Designing a binder for a bacterial PadR domain

How can a small protein hold on to a surface where greasy rings and chains sit among charged groups? That is the problem posed by the N-terminal domain of a bacterial PadR transcription regulator. A partner must cover the nonpolar patches while satisfying the polar groups it buries. All structures and outcomes here are model predictions, and experiments might show something different.

Target sequence: MHASKVEVVVLGLLAEEPLYGYDLLERFRTRSMGFWVEVGKASVYQTLRRLEEHALASGRPQEGTEGPDRRVYRITAAGRARLRAGLRERVADARPYETDAALALGFVHLLPLDDARRAVGEREMALYEWRSTIAGERERAASAQGAAGAVALRMLDLQDALAETEQRWLQAFGDDLPKLRA

Starting minibinder: MEEVEEFLEDVLDEGEEATDEELAYMIDGAFNLVFDVLDEMDDIEDNGGDSDDDKERYEELQEIKEVIAEMLDILWDIREERTGSSFFFRRRR

Backbone model:
Amino acid sequence: MHASKVEVVVLGLLAEEPLYGYDLLERFRTRSMGFWVEVGKASVYQTLRRLEEHALASGRPQEGTEGPDRRVYRITAAGRARLRAGLRERVADARPYETDAALALGFVHLLPLDDARRAVGEREMALYEWRSTIAGERERAASAQGAAGAVALRMLDLQDALAETEQRWLQAFGDDLPKLRA
Amino acid sequence: MEEVEEFLEDVLDEGEEATDEELAYMIDGAFNLVFDVLDEMDDIEDNGGDSDDDKERYEELQEIKEVIAEMLDILWDIREERTGSSFFFRRRR
């Protein structure tokens, strides 16, 4: 059975330290760019439930509190084995990065020229803003310590390099739109 | 059931005024409530779940689960307003 992307992230976060449910959501939020994964909040708790059902993670109630109890979740030995297999499989996967934009750009010739120019211009602006966001995340991550922080910085560097490469290509592509019979 | 309704009222009445720590406790509370609902749904399934009462309770639990999910979204939206939008959890809007 192959672990989903969300399962891999949840197991990975729990392998770094035990967490409350709130902490798990916060880790998804603060490290989301490094994971390259977009999920809904329901998917996180549904995944955590499935991990408990399969004994890959466990939750323990906090003592001494009445009303809403809090649970501390931690990875099990079986969960660590599942995580290692999932990480190895995904790192070895040579499939290319996919984007909705690449799909749409492959049909740009079906847009009227003015529409194509506008769409390309909007993407150029979005990439500029995206690189600014990456830079901000890099500054925040620069104070992070340990291997996880170092890896996060390198993943942000990769995201920025990909965006920069697309910016250069997109500018030339936009200039050529009239020739492409859009 | 009454516990879920009381928790919902607290979220609607106090969520925007909650401290960051109180908000974290409310979010963990929502996790606890949804897991309790899922545990009861699993118990019904494990014990056959064929009676009319079992089917009615199961459907009620599904509705409760959806309410709790909405409460979680409300609490998290409040959290994001304090810290700016999160790319990870906000696909659109």

The binder meets the target with its second and third helices and its tail.

Variant 1 is D28F/D73S/F87Y. In helix 2, D28 hydrogen-bonds to the backbone of target G21 and Y22 and forms a salt bridge with target R70. D73, in helix 3, pairs with target K41, and the tail's F87 rests on target W130. True or false: this variant is predicted to bind less well than the starting design.

Result: True, far less well. The model cannot place it reliably. Losing the carboxylates probably matters, though the mutations cannot be judged separately.

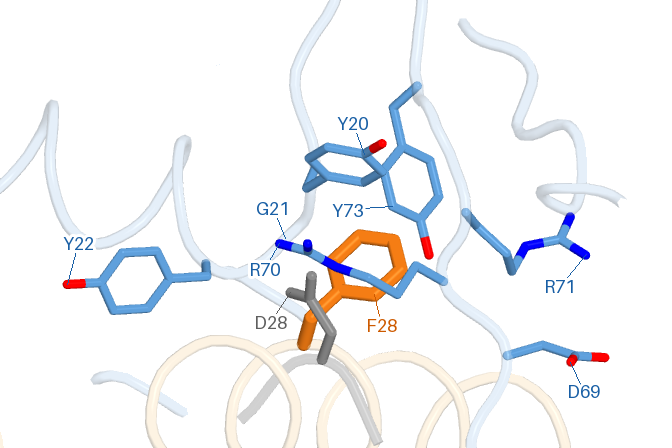
D28F laid onto the earlier pose near target G21, Y22 and R70, with the old side chain gray, the new one orange and target residues blue. In every panel, a dashed line is a polar contact in that particular model; the discussion ignores those that don't recur across predictions.

Variant 2 is F35N/D42Y/R90K. In helix 2, F35 lies against target Y45, L48, R49 and Y73, while D42 pairs with target R49 near the like-charged E53. The tail's R90 grazes target E38. Is this variant worth synthesizing for tighter binding?

Result: No, it is predicted to bind worse, with no dependable pose. Putting a small amide on a greasy patch and removing a salt bridge are both plausible costs.

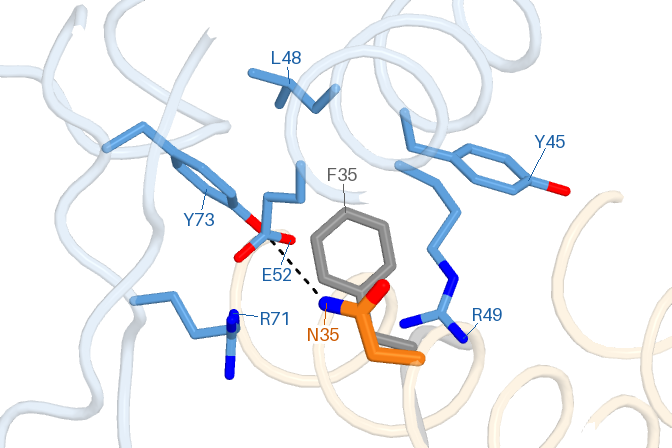
F35N with target Y45, L48, R49 and Y73.

Variant 3 is L72Y. In helix 3, L72 sits against target K41 and Y45. Does the mutation make the modelled binder stickier?

Result: No, less sticky, and its position becomes uncertain. Tyrosine may be too bulky for the space leucine fills.

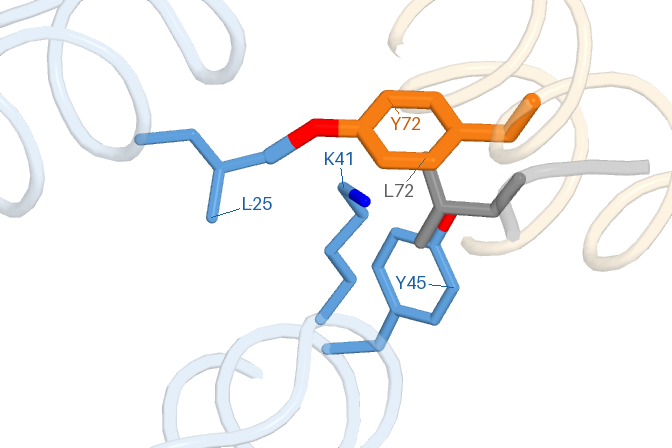
L72Y with target L25, K41 and Y45.

Variant 4 is D28M/L38D/F87M. D28 holds target G21, Y22 and R70, and F87 touches target W130. L38, in helix 2, leans on target R49 and hydrogen-bonds to it through its own backbone. How does the variant stack up against the starting design on predicted binding?

Result: Far behind, with no trustworthy pose. Methionine cannot reproduce the polar bonds of D28, although the other mutations may share the blame.

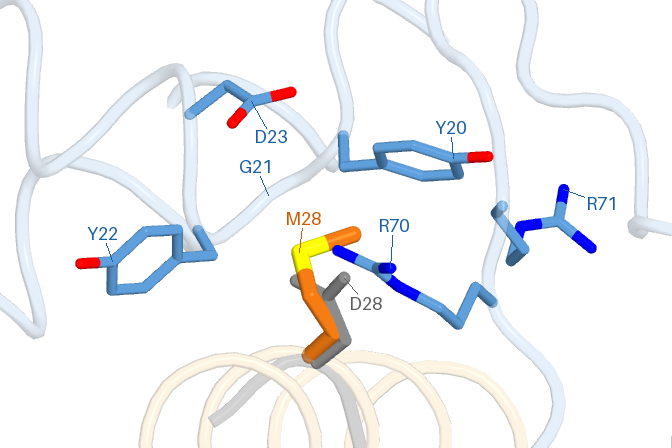
D28M laid onto the earlier pose near target G21, Y22 and R70.

Variant 5 is Y25Q/F31M/T83A. In helix 2, Y25 rests on target R70, and F31 nestles among target G21, L25, Y45 and L48. T83, in helix 3, only brushes target R29. Would predicted binding differ from that of the starting design?

Result: Yes, it is weaker, and the model settles on no clear arrangement. Lost aromatic packing, perhaps especially at F31, is a reasonable but unproven explanation.

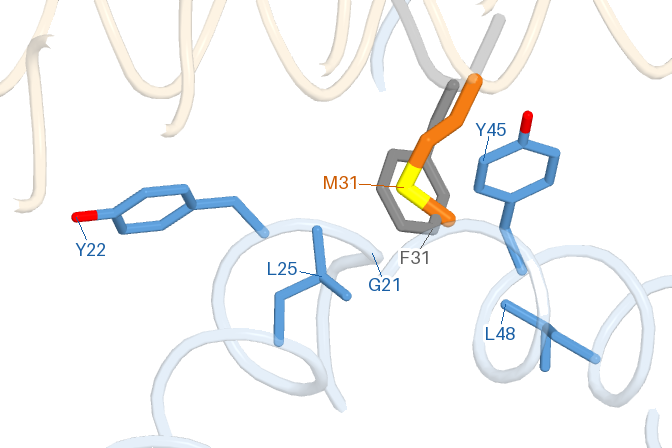
F31M with target G21, L25, Y45 and L48.

Variant 6 is F7M/D73S. F7, in helix 1, makes no lasting contact with the target, while D73 forms a salt bridge with target K41. Is predicted binding up, down or flat?

Result: Down, without a reliable pose. The missing salt bridge is the likelier cause, but F7M could disturb the binder's own fold.

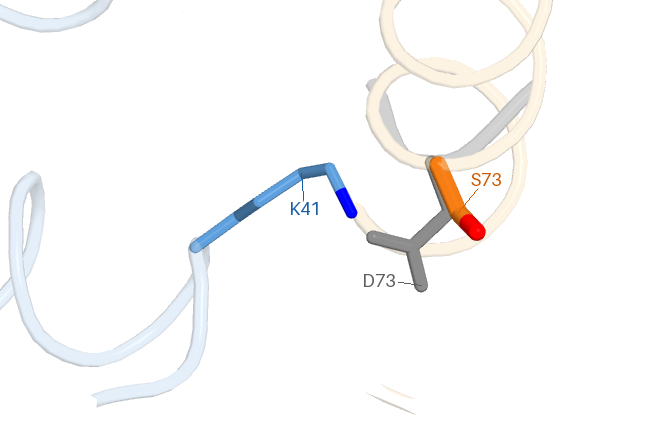
D73S with target K41.

Variant 7 is K65R/R79H, both in helix 3. K65 has no steady partner on the target. R79 packs against and hydrogen-bonds to target Y22 and pairs with target E26, but lies near the positive target R29. True or false: this variant is predicted to bind less well than the starting design.

Result: False; it is predicted to bind better and becomes the best design so far. H79 stays against target Y22 and hydrogen-bonds to E26, while R65 grazes target Y45 and the tail's contacts shift. A mostly neutral histidine may relieve repulsion from target R29, though either mutation could contribute.

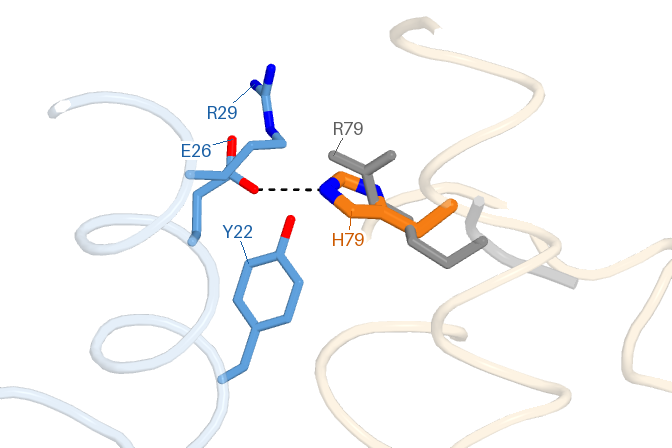
R79H with target Y22, E26 and R29.

Variant 8 is Y25F. In the design carrying K65R/R79H, Y25 touches target G67, P68 and R70. Is this variant worth synthesizing for tighter binding?

Result: Probably not; predicted binding looks unchanged, and Y25 stays. F25 keeps only the contact with target R70, suggesting that the hydroxyl adds little.

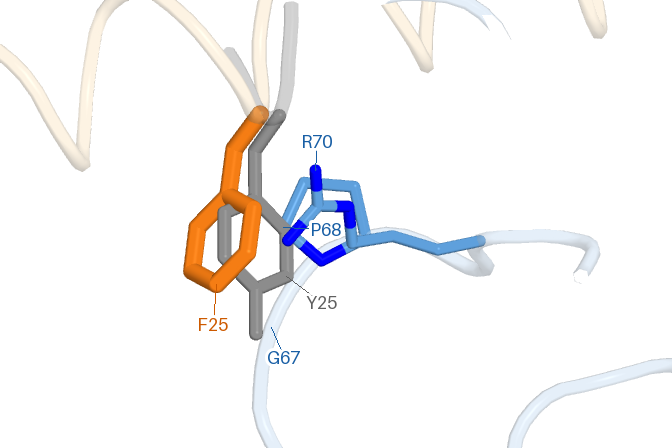
Y25F with target G67, P68 and R70.

Variant 9 is V34I. In helix 2, V34 packs against target Y45. Does the mutation make the modelled binder stickier?

Result: No, about equally sticky, so V34 is kept. Isoleucine meets the same ring, and its extra carbon apparently finds nothing more to cover.

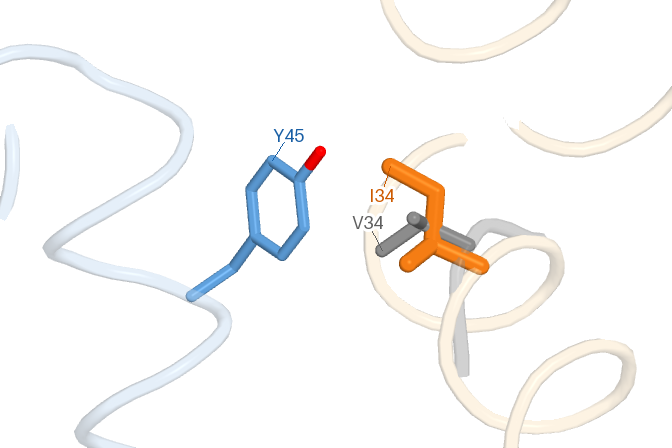
V34I with target Y45.

Variant 10 is D28E. D28 bonds to the backbone of target G21 and Y22 and pairs with target R70. How does the variant compare with the best design so far on predicted binding?

Result: It falls behind. E28 keeps the backbone hydrogen bonds and still touches target R70, but the salt bridge is gone. The charge is unchanged, so the longer side chain probably puts the carboxylate where it cannot serve both roles.

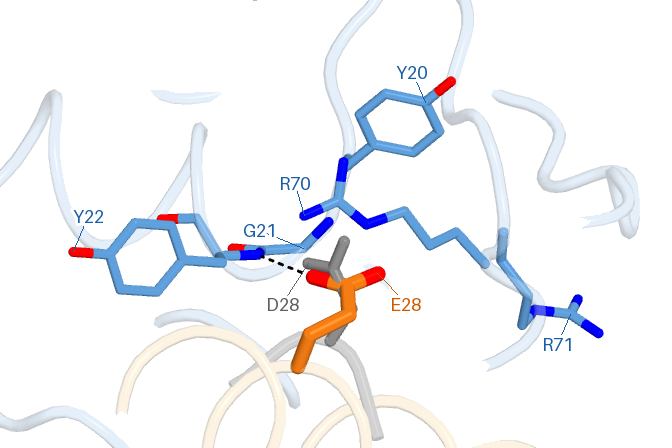
D28E with target G21, Y22 and R70.

Variant 11 is V34Q. V34 offers a small nonpolar surface to target Y45. Would predicted binding differ from that of the best design so far?

Result: Yes, it is weaker. Q34 touches target Y45 and even hydrogen-bonds to it, but some tail contacts disappear and binder E22 approaches the like-charged target E66. The new bond may not repay the cost of stripping water from an amide, a cost that valine and isoleucine avoid.

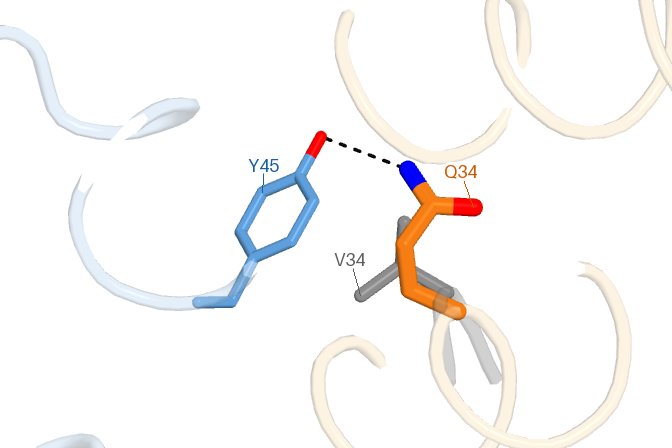
V34Q with target Y45.

Variant 12 is A24S. In helix 2, A24 sits against target Y22. Is predicted binding up, down or flat?

Result: Flat, and the mutation is not kept. S24 still touches target Y22 and adds hydrogen bonding to target R70, while D28 stops packing against that arginine and the tail rearranges around target R29. The gains and losses may cancel.

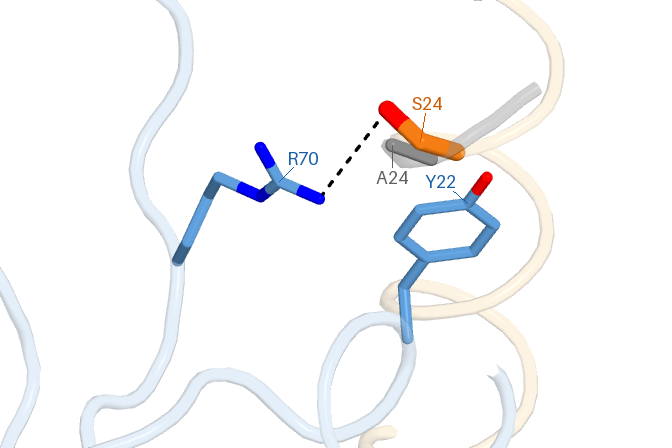
A24S with target Y22 and R70.

Variant 13 is D28E/L38M/R90Y. D28 engages target G21, Y22 and R70, and L38 lies on target R49. R90 now touches target E38 and makes a backbone-to-backbone hydrogen bond with target V39. True or false: this variant is predicted to bind less well than the best design so far.

Result: True, far less well, and no convincing pose emerges. D28E alone costs less, so one or both of the other mutations probably add to the damage.

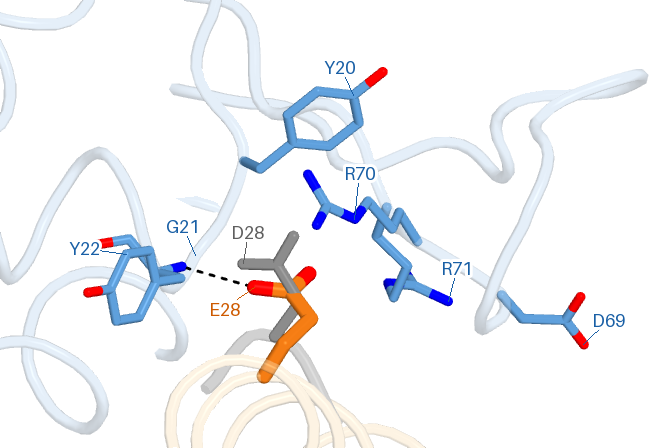
D28E with target G21, Y22, D69 and R70.

Variant 14 is D28S. The carboxylate of D28 links the backbone of target G21 and Y22 with target R70. Is this variant worth synthesizing for tighter binding?

Result: No, it is predicted to bind far worse, and its placement is uncertain. Serine can hydrogen-bond, but it is uncharged and probably too short to span these partners.

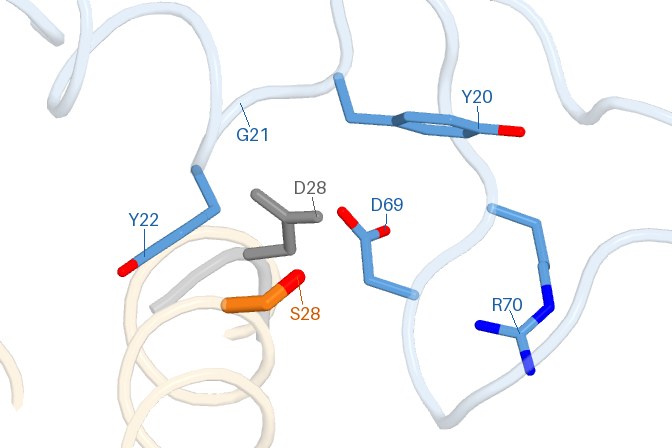
D28S with target G21, Y22 and R70.

Variant 15 is D28H, replacing the same aspartate beside target G21, Y22 and R70. Does the mutation make the modelled binder stickier?

Result: No, far less sticky, with no credible pose. Target G21 and Y22 begin a helix, where exposed backbone NH groups welcome a negative charge. Histidine and serine lack that charge and fare worse than glutamate, suggesting that charge matters most and length refines the fit.

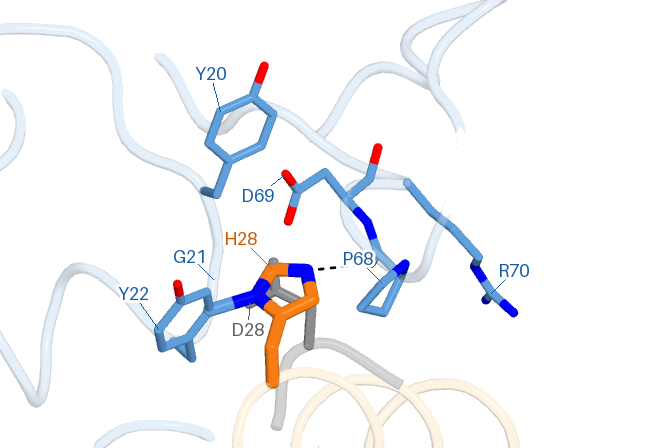
D28H with target G21, Y22 and R70.

Variant 16 is L72I. L72 packs against target K41 and Y45. How does the variant stack up against the best design so far on predicted binding?

Result: Ahead of it, so L72I joins K65R/R79H. I72 touches target Y45 but not K41, and binder F88 loses contacts with the target. A compact branched side chain may fit where tyrosine seemingly does not, but the contacts do not explain the gain over leucine.

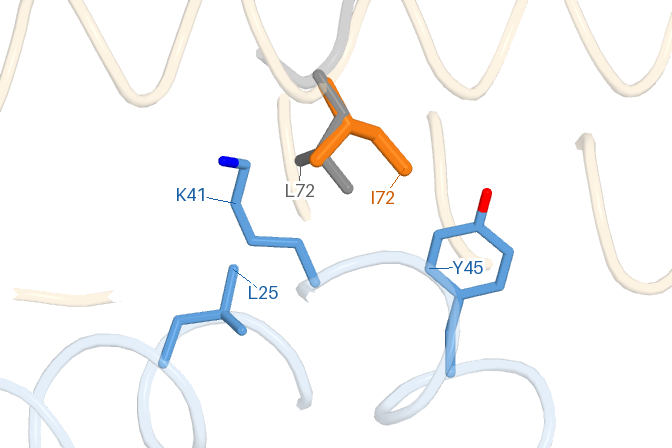
L72I with target L25, K41 and Y45.

Variant 17 is R90F. In the design that now includes L72I, the tail's R90 rests on target W130. Would predicted binding differ from that of the best design so far?

Result: Yes, it is stronger, and R90F is carried forward. F90 settles among target L25, F28, V39 and K41, while binder F87 gains target G34 and binder F89 gains target R29 and S32. Burying a ring in this largely greasy pocket probably steadies the tail. The earlier R90Y comes with other mutations, so it is no fair test of a ring here.

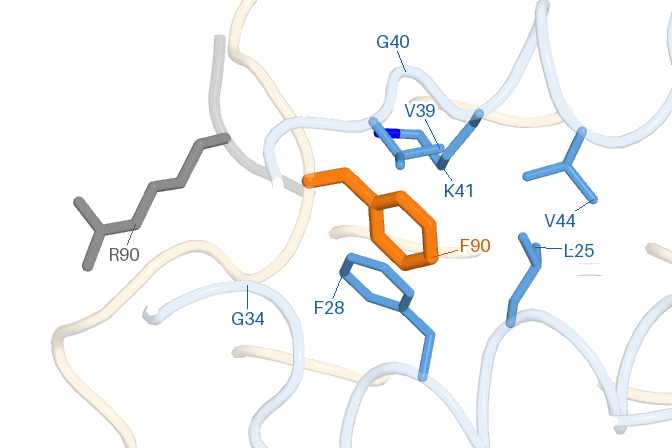
R90F with target L25, F28, V39 and K41.

Variant 18 is A24K/F35M/F88K. A24 touches target Y22, binder F35 lies against target Y45, L48, R49 and Y73, and F88 now has no lasting target contact. Is predicted binding up, down or flat?

Result: Up, and all three mutations are kept. M35 covers the same patch as the phenylalanine, K24 packs on target Y22 despite lying near the positive R70, and K88 remains free. Binder F31 and N32 gain contacts with target Y73, while W76 leaves target Y22. Flexible, nonpolar methionine may let the helix seat better, but no single mutation can be credited.

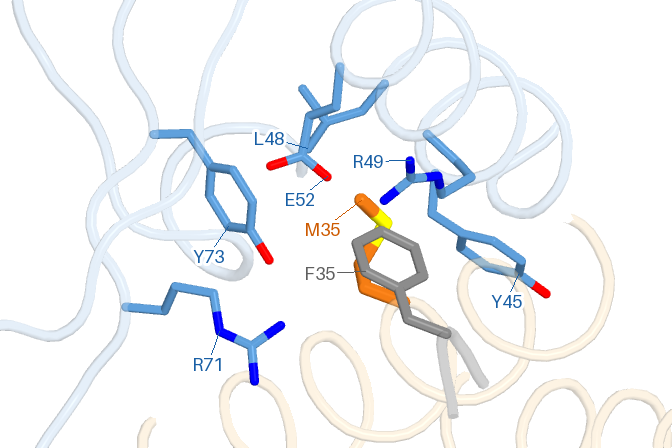
F35M with target Y45, L48, R49 and Y73.

Variant 18 is the best design overall. It carries A24K/F35M/K65R/L72I/R79H/F88K/R90F and is predicted to bind far better than the start, with a confidently modelled interface.

Final sequence: MEEVEEFLEDVLDEGEEATDEELKYMIDGAFNLVMDVLDEMDDIEDNGGDSDDDKERYEELQEIREVIAEMIDILWDIHEERTGSSFKFFRRR

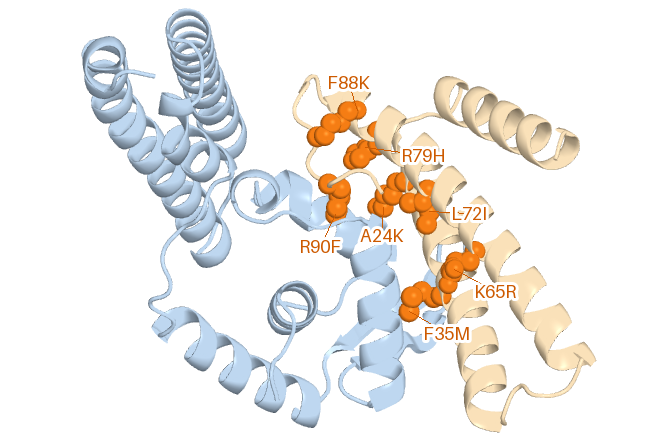
The final complex, with the target pale blue, the binder pale orange and side chains that differ from the start as orange spheres.

What does this target want from a binder? Above all, the predictions favor aspartate at position 28, bridging the backbone of target G21 and Y22 and the charge of R70. Around target Y45 they favor nonpolar side chains: valine or isoleucine at 34, isoleucine at 72 and, on evidence from combined mutations, phenylalanine at 31 and methionine at 35. In the tail they favor phenylalanine at 90, against target L25 and F28.

The best model also pairs binder D39 and D42 with target R49 and D73 with target K41, and places W76 on target L25 and H79 by target Y22 and E26, though none of these is tested alone. Position 24 tolerates serine and position 25 phenylalanine, without predicted gain. The predictions argue against lengthening or neutralizing D28, putting glutamine at 34 or putting tyrosine at 72, and they show that an extra hydrogen bond need not improve a design.